# What does this UbiD family decarboxylase ask of a minibinder?

How does the starting design sit on its target? The target is a UbiD family decarboxylase from Alphaproteobacteria, and the binder is a 77-residue minibinder. No measured affinities support the binding outcomes told here; they are computed, as are the structures.

Target: MPPEACSYRIAVLSIAKRYAGQARRVMLGLWSLLPQFTYTKLLIVVDEDINVRSWDDVMWAVATRSDPSRDLVAINDTPIDYLDFASPKSGLGGKLGIDATTKIAPEVDREWGQVLAMDPAVAARVDEIWGRLGLDVNHLKGTA

Starting design: GLYLTKEEVKELAKKEVGIDPDKIKDPEVVHVYPPDAPDGVGYVVILSYKDEDDDDGYKAIFIFFDNDDEVVDVIVV

Backbone model:
Amino acid sequence: MPPEACSYRIAVLSIAKRYAGQARRVMLGLWSLLPQFTYTKLLIVVDEDINVRSWDDVMWAVATRSDPSRDLVAINDTPIDYLDFASPKSGLGGKLGIDATTKIAPEVDREWGQVLAMDPAVAARVDEIWGRLGLDVNHLKGTA
Amino acid sequence: GLYLTKEEVKELAKKEVGIDPDKIKDPEVVHVYPPDAPDGVGYVVILSYKDEDDDDGYKAIFIFFDNDDEVVDVIVV
């Protein structure tokens, strides 16, 4: 592999989210520190619970943990690979970063959503009731 | 694998660079998957930290792995 061909166009980054603004700090660091990322036009930052090798999982994080009005970094007129034929000018184009990490204050000023799971005690109680009654779960809909 | 713990990354930094793990302060690890990487690179692990013996502030080590989890390059910044 020739050295001039080793710059990546896309990267998915996984971080242990611990402080506000962390994803942006990581994006800026990645773009500025190594020539291998000079031409990286799309960065997506996700939490550790996201499988970065699965586009379905990455897109789930983008859909559920990012908002374009808060979570984008867009930079025009940056160095882009001469061979990147999608660029608007030879060697020059844009970069986009998407912060699809869990948001913590002050990144968000409303309650952050959680993935819901049935309380284990409730699940055990429901299973016990179904076992005694012999009923399909669907027959008990609407009891809430 | 891609999801190395902080302690695994610190031990790898000792092995590959010779940094004393006890002098690594405020470690942060970033796991990087470049889906369009050329053959021979599968992922990158980045350790950033404050070097206790260095007045320059934070440093970063970039460890490049192939898809068989073998180190193929290390860059210190």
């Amino acid at each position: 592999m020739p050295p001039e061909a080793c710059s990546y166009r896309i990267a998915v980054l996984s971080i242990a989210k611990r402080y506000a603004g962390q994803a942006r700090r990581v994006m800026l660091g990645l773009w500025s520190l190594l020539p291998q990322f000079t031409y990286t036009k799309l960065l997506i930052v996700v939490d550790e619970d996201i499988n970065v090798r699965s586009w379905d999982d990455v897109m789930w994080a983008v859909a559920t943990r990012s908002d374009p009005s808060r979570d984008l970094v867009a930079i025009n007129d940056t160095p882009i690979d001469y061979l990147d034929f999608a660029s608007p000018k030879s060697g020059l184009g844009g970069k986009l970063g998407i912060d699809a990490t869990t948001k913590i204050a002050p990144e968000v000023d409303r309650e952050w959503g959680q993935v819901l799971a049935m309380d284990p005690a409730v699940a055990a109680r429901v299973d016990e009731i179904w076992g005694r009654l012999g009923l399909d779960v669907n027959h008990l809909k609407g009891t809430a | 694998g891609l999801y190395l713990t902080k302690e695994e990354v610190k031990e790898l930094a000792k092995k590959e660079v010779g940094i004393d793990p006890d002098k690594i302060k405020d470690p942060e690890v970033v796991h990087v998957y470049p889906p369009d990487a050329p053959d021979g690179v599968g992922y990158v692990v980045i350790l950033s930290y404050k070097d206790e013996d260095d007045d320059d502030g934070y440093k970063a080590i970039f460890i490049f792995f192939d898809n068989d989890d073998e180190v193929v390059d290390v860059i210190v910044v």

The binder lays its first strand, residues 28 to 34, along the target strand Ile10 to Ile15. Binder His31 and Tyr33 pair with it backbone to backbone, while Val30 and Val32 pack against its greasy side chains. Glu28 reaches the target's Tyr19 and Arg25. The loop after the strand covers target Tyr8, Phe62 and Phe64 cover Leu33 and Leu34, and Tyr3 in the N-terminal loop meets Ser14, Ile50 and Val52. Binder Lys6 sits near target Arg18, a like charge.

## Y33H + P38F + N67D

What does Y33H + P38F + N67D, one mutation in the first strand and two in loops, do to the binding of the binder? It is predicted to impair it badly, so the parent stays. His33 keeps Tyr33's contacts with Val12, Val52 and Arg53, and Asp67 gains a salt bridge with Arg53. Phe38, though, trades Pro38's packing on Tyr8 for Cys6, and the neighboring Asp36 loses a hydrogen bond to the backbone of Ile10. That disturbed loop may contribute, but the round cannot separate the three.

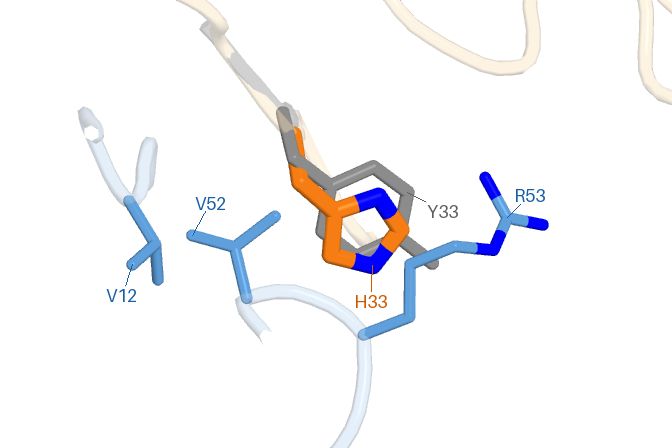
Close-up of Y33H, with the old side chain in gray, the new one in orange and the target's Val12, Val52 and Arg53 in blue. In every panel, a dashed line is a polar contact in that particular model; a bond that most other predictions lack is treated as absent in the text.

## L2M + Y58E + A60H

How does L2M + Y58E + A60H change binding to the target? The prediction is a boost, and all three mutations go into the new parent. In the N-terminal loop, Met2 packs on Val52 just as Leu2 does. Tyr58, in a loop, has no steady contact, whereas Glu58 forms a salt bridge with Arg25. On the third strand, Ala60 touches nothing steadily and His60 packs on Leu33. The likeliest help is the new pairing of opposite charges, though the three arrive together.

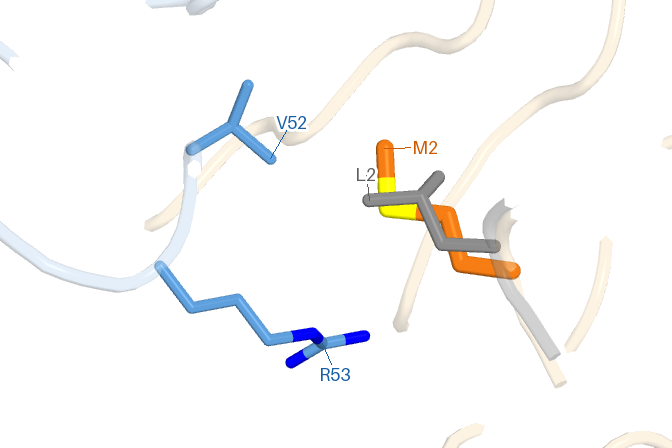
Close-up of L2M near the target's Val52 and Arg53.

## M2Q + E58A + N67Q

Hey, M2Q + E58A + N67Q, all in loops: good idea or bad idea for binding? Bad idea; predicted binding drops, and the parent stays. Gln2 loses the packing on Val52, and Ala58 cannot keep Glu58's salt bridge with Arg25. Position 67 has only a marginal contact with Arg53 to lose. A polar side chain against Val52 and a missing charge beside Arg25 are both plausible causes.

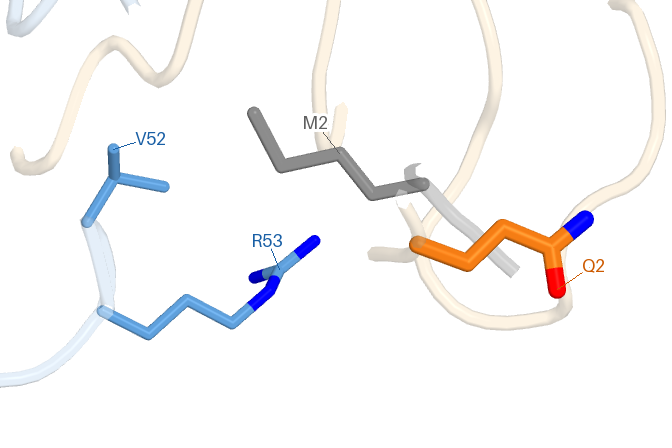
Close-up of M2Q near the target's Val52 and Arg53.

## P34N + G42Y

True or false: with P34N + G42Y, at the end of the first strand and on the second, the binder no longer binds the target as well as the parent? True, by prediction, and by a wide margin; the parent stays. Asn34 still packs on Tyr8 and even gains a hydrogen bond to the backbone of Ile10. Tyr42 adds little beyond Gly42's faint touch on Arg53. Meanwhile Met2 lets go of Val52 and Pro38 of Tyr8. Perhaps polar Asn34 suits this greasy spot poorly, but Tyr42 could equally be at fault.

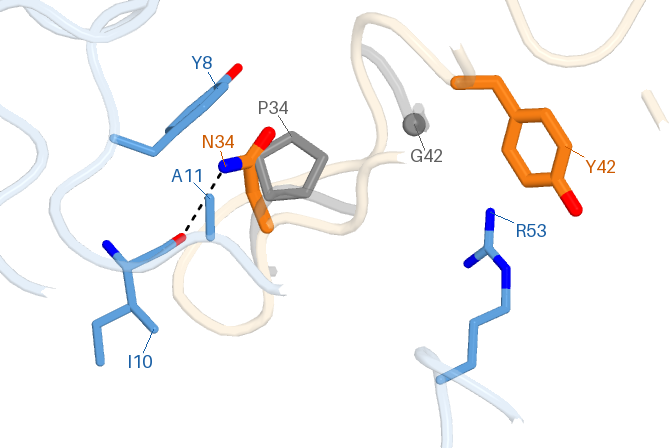
Close-up of P34N and G42Y with the target's Tyr8, Ile10, Ala11 and Arg53.

## Y33F + F62M

Gain, loss or no change from Y33F + F62M, on the first and third strands? No change is predicted, and the parent stays. Phe33 keeps every listed contact of Tyr33: the backbone pairing with Val12 and the packing on Val52 and Arg53. Met62 holds Leu34 but drops Leu33, while Ile46 and His60 pick up packing nearby as Phe64 and Ile75 lose theirs. The ring at 33 seems to matter more than its hydroxyl, which has no listed hydrogen bond to the target.

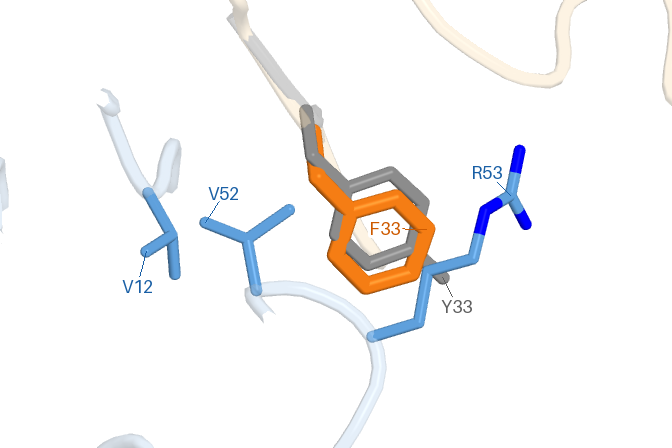
Close-up of Y33F with the target's Val12, Val52 and Arg53.

## Y33F + D39L + E58H

What does Y33F do when it comes with two loop mutations, D39L and E58H? The set is predicted to impair binding, and the parent stays. Phe33 again keeps Tyr33's contacts. Asp39's light touch on Cys6 and Tyr8 disappears with Leu39, and His58 only grazes Arg25, where Glu58 holds a salt bridge. Since Y33F is also present in the neutral round before, suspicion falls on the other two, most simply on the lost negative charge at 58.

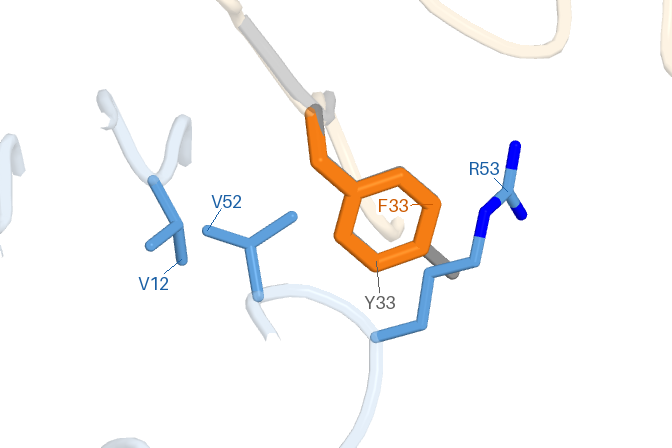
Close-up of Y33F with the target's Val12, Val52 and Arg53.

## Y33L + D36S + P38K

How does Y33L + D36S + P38K, in the first strand and the loop after it, change binding to the target? It erodes predicted binding severely, and the parent stays. In the parent, Tyr33 packs on Val52 and Arg53, Asp36 hydrogen-bonds to the backbone of Arg9 and Ile10, and Pro38 packs on Cys6 and Tyr8. For the variant, the model gives no trustworthy placement, so there are no new contacts to read. Losing Asp36's charged, hydrogen-bonding side chain may hurt, but nothing here isolates it.

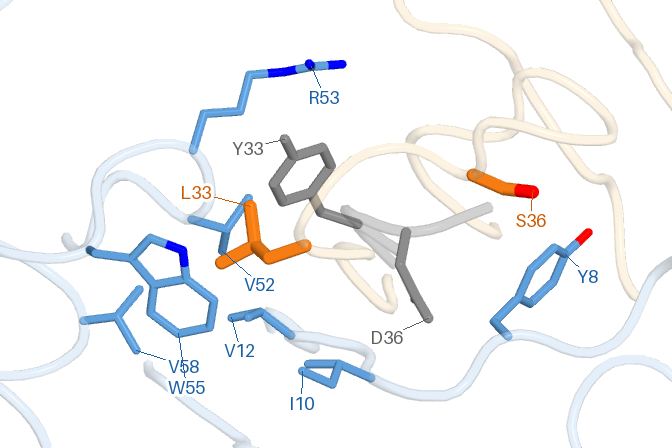
Close-up of Y33L and D36S, the variant laid onto the earlier design's pose, with the target's Tyr8, Ile10, Val12, Val52, Arg53, Trp55 and Val58.

## K10I + P34L + V77K

Hey, K10I + P34L + V77K, in the first helix, the first strand and the last strand: good idea or bad idea? Good idea; predicted affinity rises, and all three join the new parent. Position 10 touches no target residue before or after. Pro34 packs on Tyr8 alone, while Leu34 reaches Tyr8, Ala11 and Phe37. Lys77 packs on Leu34 of the target, which Val77 only grazes. A larger greasy side chain at 34 fits its nonpolar neighbors and is a reasonable, unproven source of the gain.

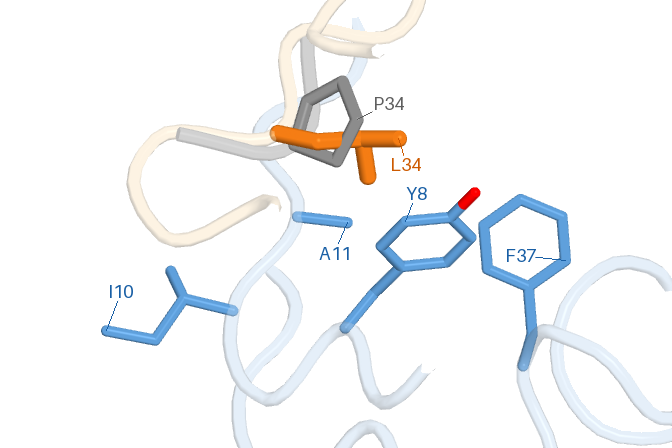
Close-up of P34L with the target's Tyr8, Ile10, Ala11 and Phe37.

## V30Y + H31N

True or false: with V30Y + H31N, side by side in the first strand, the binder no longer binds as well as the parent? True, by prediction, and the drop is large; the parent stays. Yet Tyr30 still packs on Leu13, Ile15 and Val26, and Asn31 keeps the backbone pairing with Ser14. The visible damage is farther off, where Tyr3 loses Ser14 and its hydrogen bond to the backbone of Ile50. Tyr30's bulk may push the fit apart, but the local contacts do not show it.

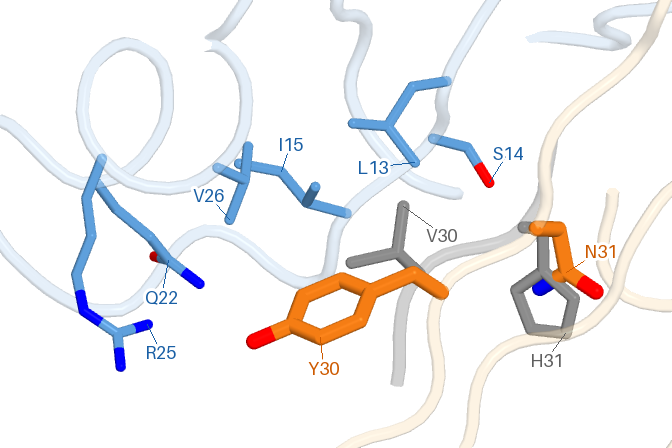
Close-up of V30Y and H31N with the target's Leu13, Ser14, Ile15, Gln22, Arg25 and Val26.

## E28N + Y33E + E58R

Gain, loss or no change from E28N + Y33E + E58R, two in the first strand and one in a loop? A large loss is predicted, and the parent stays. Glu33 keeps Tyr33's contacts and adds a salt bridge with Arg53. Against that, Asn28 loses Tyr19 and Arg25 altogether, and Arg58 has no steady contact where Glu58 pairs with Arg25. Removing both negative charges from around Arg25 probably costs more than the new salt bridge returns.

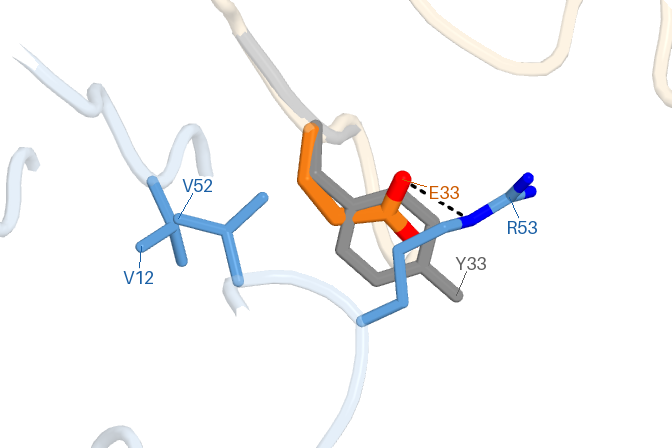
Close-up of Y33E with the target's Val12, Val52 and Arg53.

## E28S + P35Y + E58D

What does E28S + P35Y + E58D, in the first strand and two loops, do to binding? It is predicted to impair it, and the parent stays. Tyr35 does well on paper, keeping Ile10 and adding Trp55 and a backbone-to-backbone hydrogen bond with Ile10. But Ser28 loses Tyr19 and Arg25, and Asp58, shorter than Glu58, barely meets Arg25. The weakened hold on Arg25 is again the likelier cause, though P35Y is not cleared.

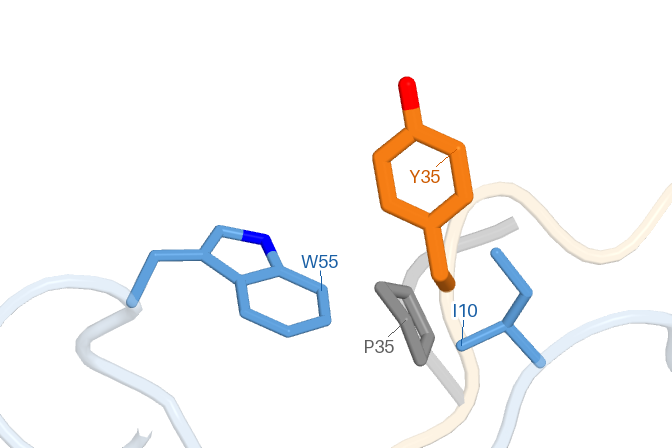
Close-up of P35Y with the target's Ile10 and Trp55.

## K6I + P38N

How does K6I + P38N, in the first helix and the loop after the first strand, change binding to the target? It boosts predicted binding, and both mutations enter the new parent. Lys6 sits near Arg18, while Ile6 makes no steady contact. Pro38 only brushes Ser7 and Tyr8, whereas Asn38 hydrogen-bonds to Ser7. Relief from like charges and a polar partner for Ser7 both make sense, and the round does not say which counts more.

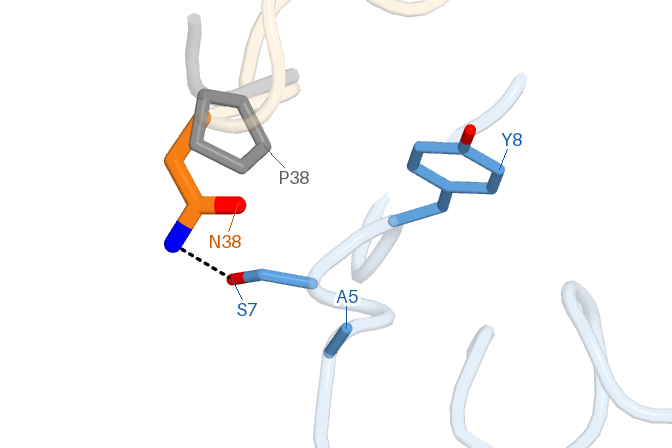
Close-up of P38N with the target's Ala5, Ser7 and Tyr8.

## H31N + G42D

Hey, H31N + G42D, on the first and second strands: good idea or bad idea? Neither, really; predicted binding holds steady, and the parent stays. Asn31 keeps the backbone pairing with Ser14. Asp42 gains a salt bridge with Arg53, but Asp69 loses its own, and Met2 moves from Ile50 and Asn51 to Val52. Arg53 already has an acidic partner, so another may add little. H31N passing here also makes V30Y the stronger suspect in their shared round.

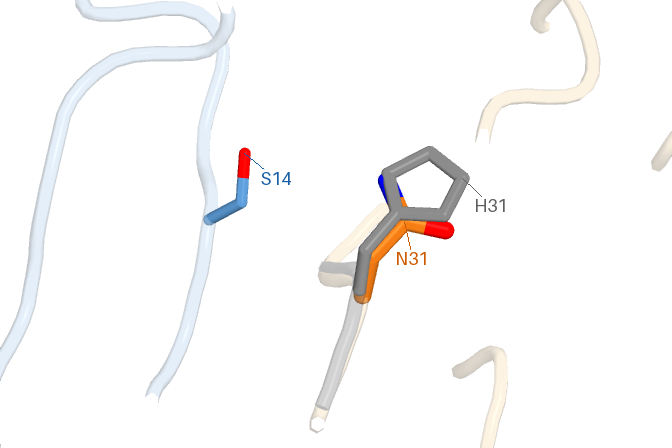
Close-up of H31N with the target's Ser14.

## H31N + G42D + I63F

True or false: when I63F, on the third strand, joins H31N + G42D, the binder no longer binds as well as the parent? False; it is predicted to bind just as well, and the parent stays. Asn31 and Asp42 behave as before, and neither Ile63 nor Phe63 steadily touches the target. Phe64 gains Gln36 while Tyr3 loses Glu48. A side chain that faces no target residue has little direct say.

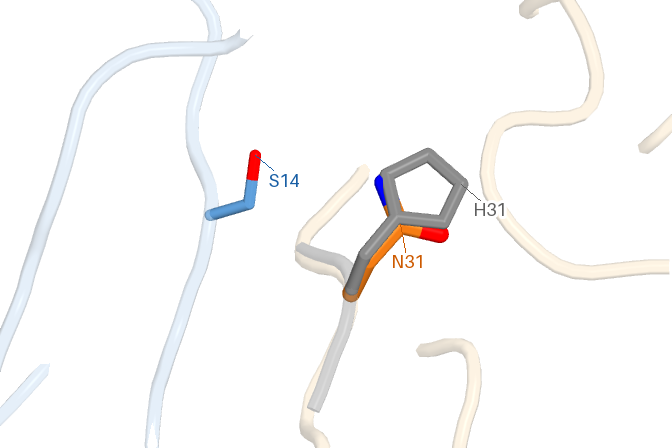
Close-up of H31N with the target's Ser14.

## G42D + I61V

Gain, loss or no change from G42D + I61V, on the second and third strands? No change is predicted, and the parent stays. Asp42 pairs with Arg53 once more, this time without Asp69 letting go, and still brings no gain. Position 61 makes no steady contact either way. The extra charge pair seems redundant here.

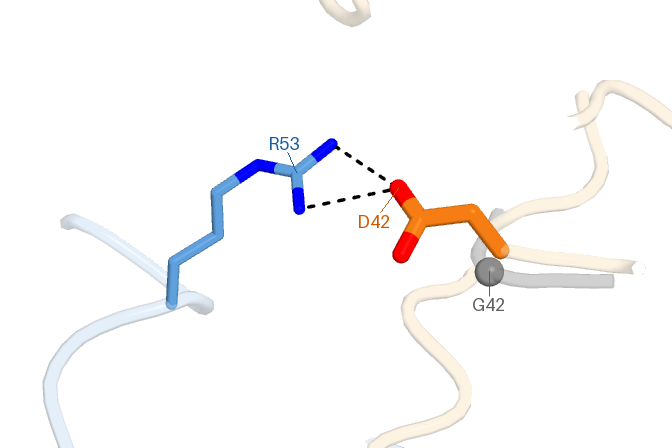
Close-up of G42D with the target's Arg53.

## E28D + L34H

What does E28D + L34H, at the two ends of the first strand, do to binding? It is predicted to impair it badly, and the parent stays. Asp28 keeps the charge but is shorter; it pairs with Arg18 and loses both Tyr19 and Arg25. His34 keeps Tyr8 and Ala11, and gains Phe37 and a hydrogen bond to the backbone of Ile10. As with Asn34, that hydrogen bond does not rescue the round, perhaps because a polar group sits poorly among greasy neighbors.

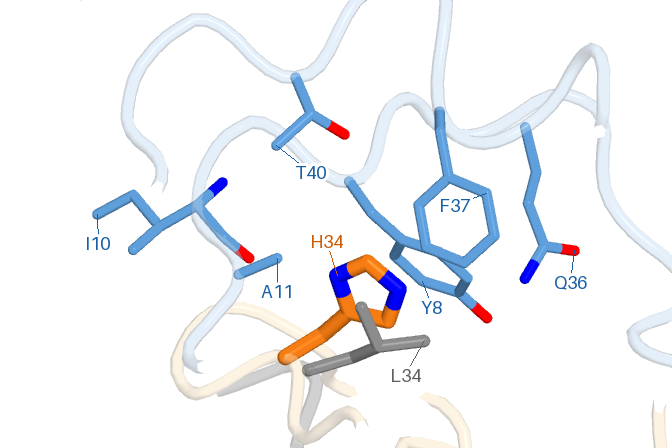
Close-up of L34H with the target's Tyr8, Ile10, Ala11, Gln36, Phe37 and Thr40.

## Y3W + V32I + D39P

How does Y3W + V32I + D39P, in the N-terminal loop, the first strand and the loop after it, change binding to the target? It erodes predicted binding, and the parent stays. Trp3 merely grazes Arg53, giving up Ser14, Glu48, Val52 and Tyr3's hydrogen bonds to the backbone of Ile50 and Val52. Ile32 keeps Leu13 and adds Leu30. Pro39 loses Asp39's packing and hydrogen bond with Tyr8. The lost polar contacts at 3 and 39 are the plainest explanation, with no way to divide the blame.

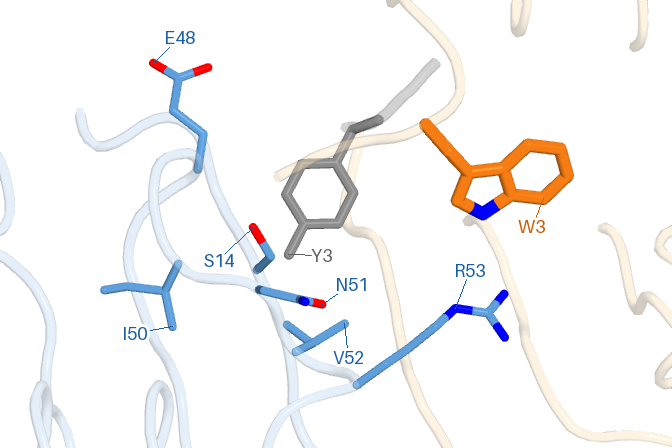
Close-up of Y3W with the target's Ser14, Glu48, Ile50, Asn51, Val52 and Arg53.

## Where does the design end up?

The best design is the parent that carries L2M, K6I, K10I, P34L, P38N, Y58E, A60H and V77K. It is predicted to bind far better than the start.

Final design: GMYLTIEEVIELAKKEVGIDPDKIKDPEVVHVYLPDANDGVGYVVILSYKDEDDDDGEKHIFIFFDNDDEVVDVIVK

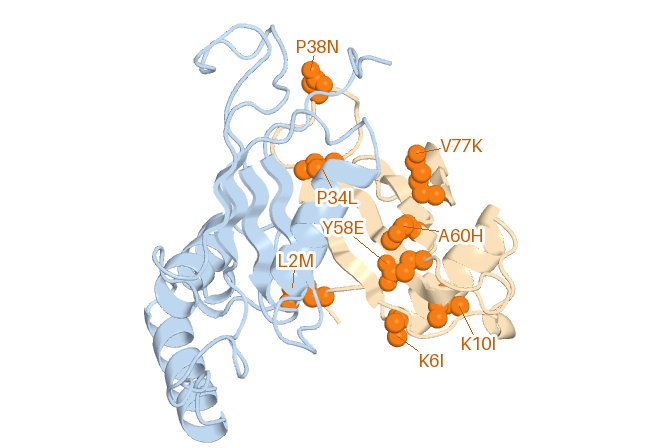
The whole final complex, target in pale blue and binder in pale orange, with the side chains that differ from the start as orange spheres.

## What does this target want from a binder?

Which positions carry the interface? The predictions favor a first strand paired with the target's Ile10 to Ile15, with small greasy side chains such as Val30 and Val32 facing it. Position 34 favors a greasy Leu; both polar replacements, Asn and His, fall in rounds with large losses.

Where does charge belong? Around Arg25, the predictions favor Glu at both 28 and 58. Every replacement tried at either parent Glu, even the shorter Asp, belongs to a losing round, always in company. Positive charge near Arg18 is best avoided, though K6I is tested only alongside P38N. More acid near Arg53 brings no clear benefit.

What about the loops? Tyr3, Asp36 and Asp39 are worth keeping for their polar contacts, and Asn38 suits Ser7, while Met2 or Leu2 suits Val52 better than Gln2 appears to. These lessons rest on combined mutations and stay tentative.

Where is there freedom? Position 33 accepts Phe in place of Tyr, and His31 can become Asn, since its contact runs through the backbone. Kept contacts alone promise little: V30Y + H31N holds its local ones and is still predicted to lose heavily.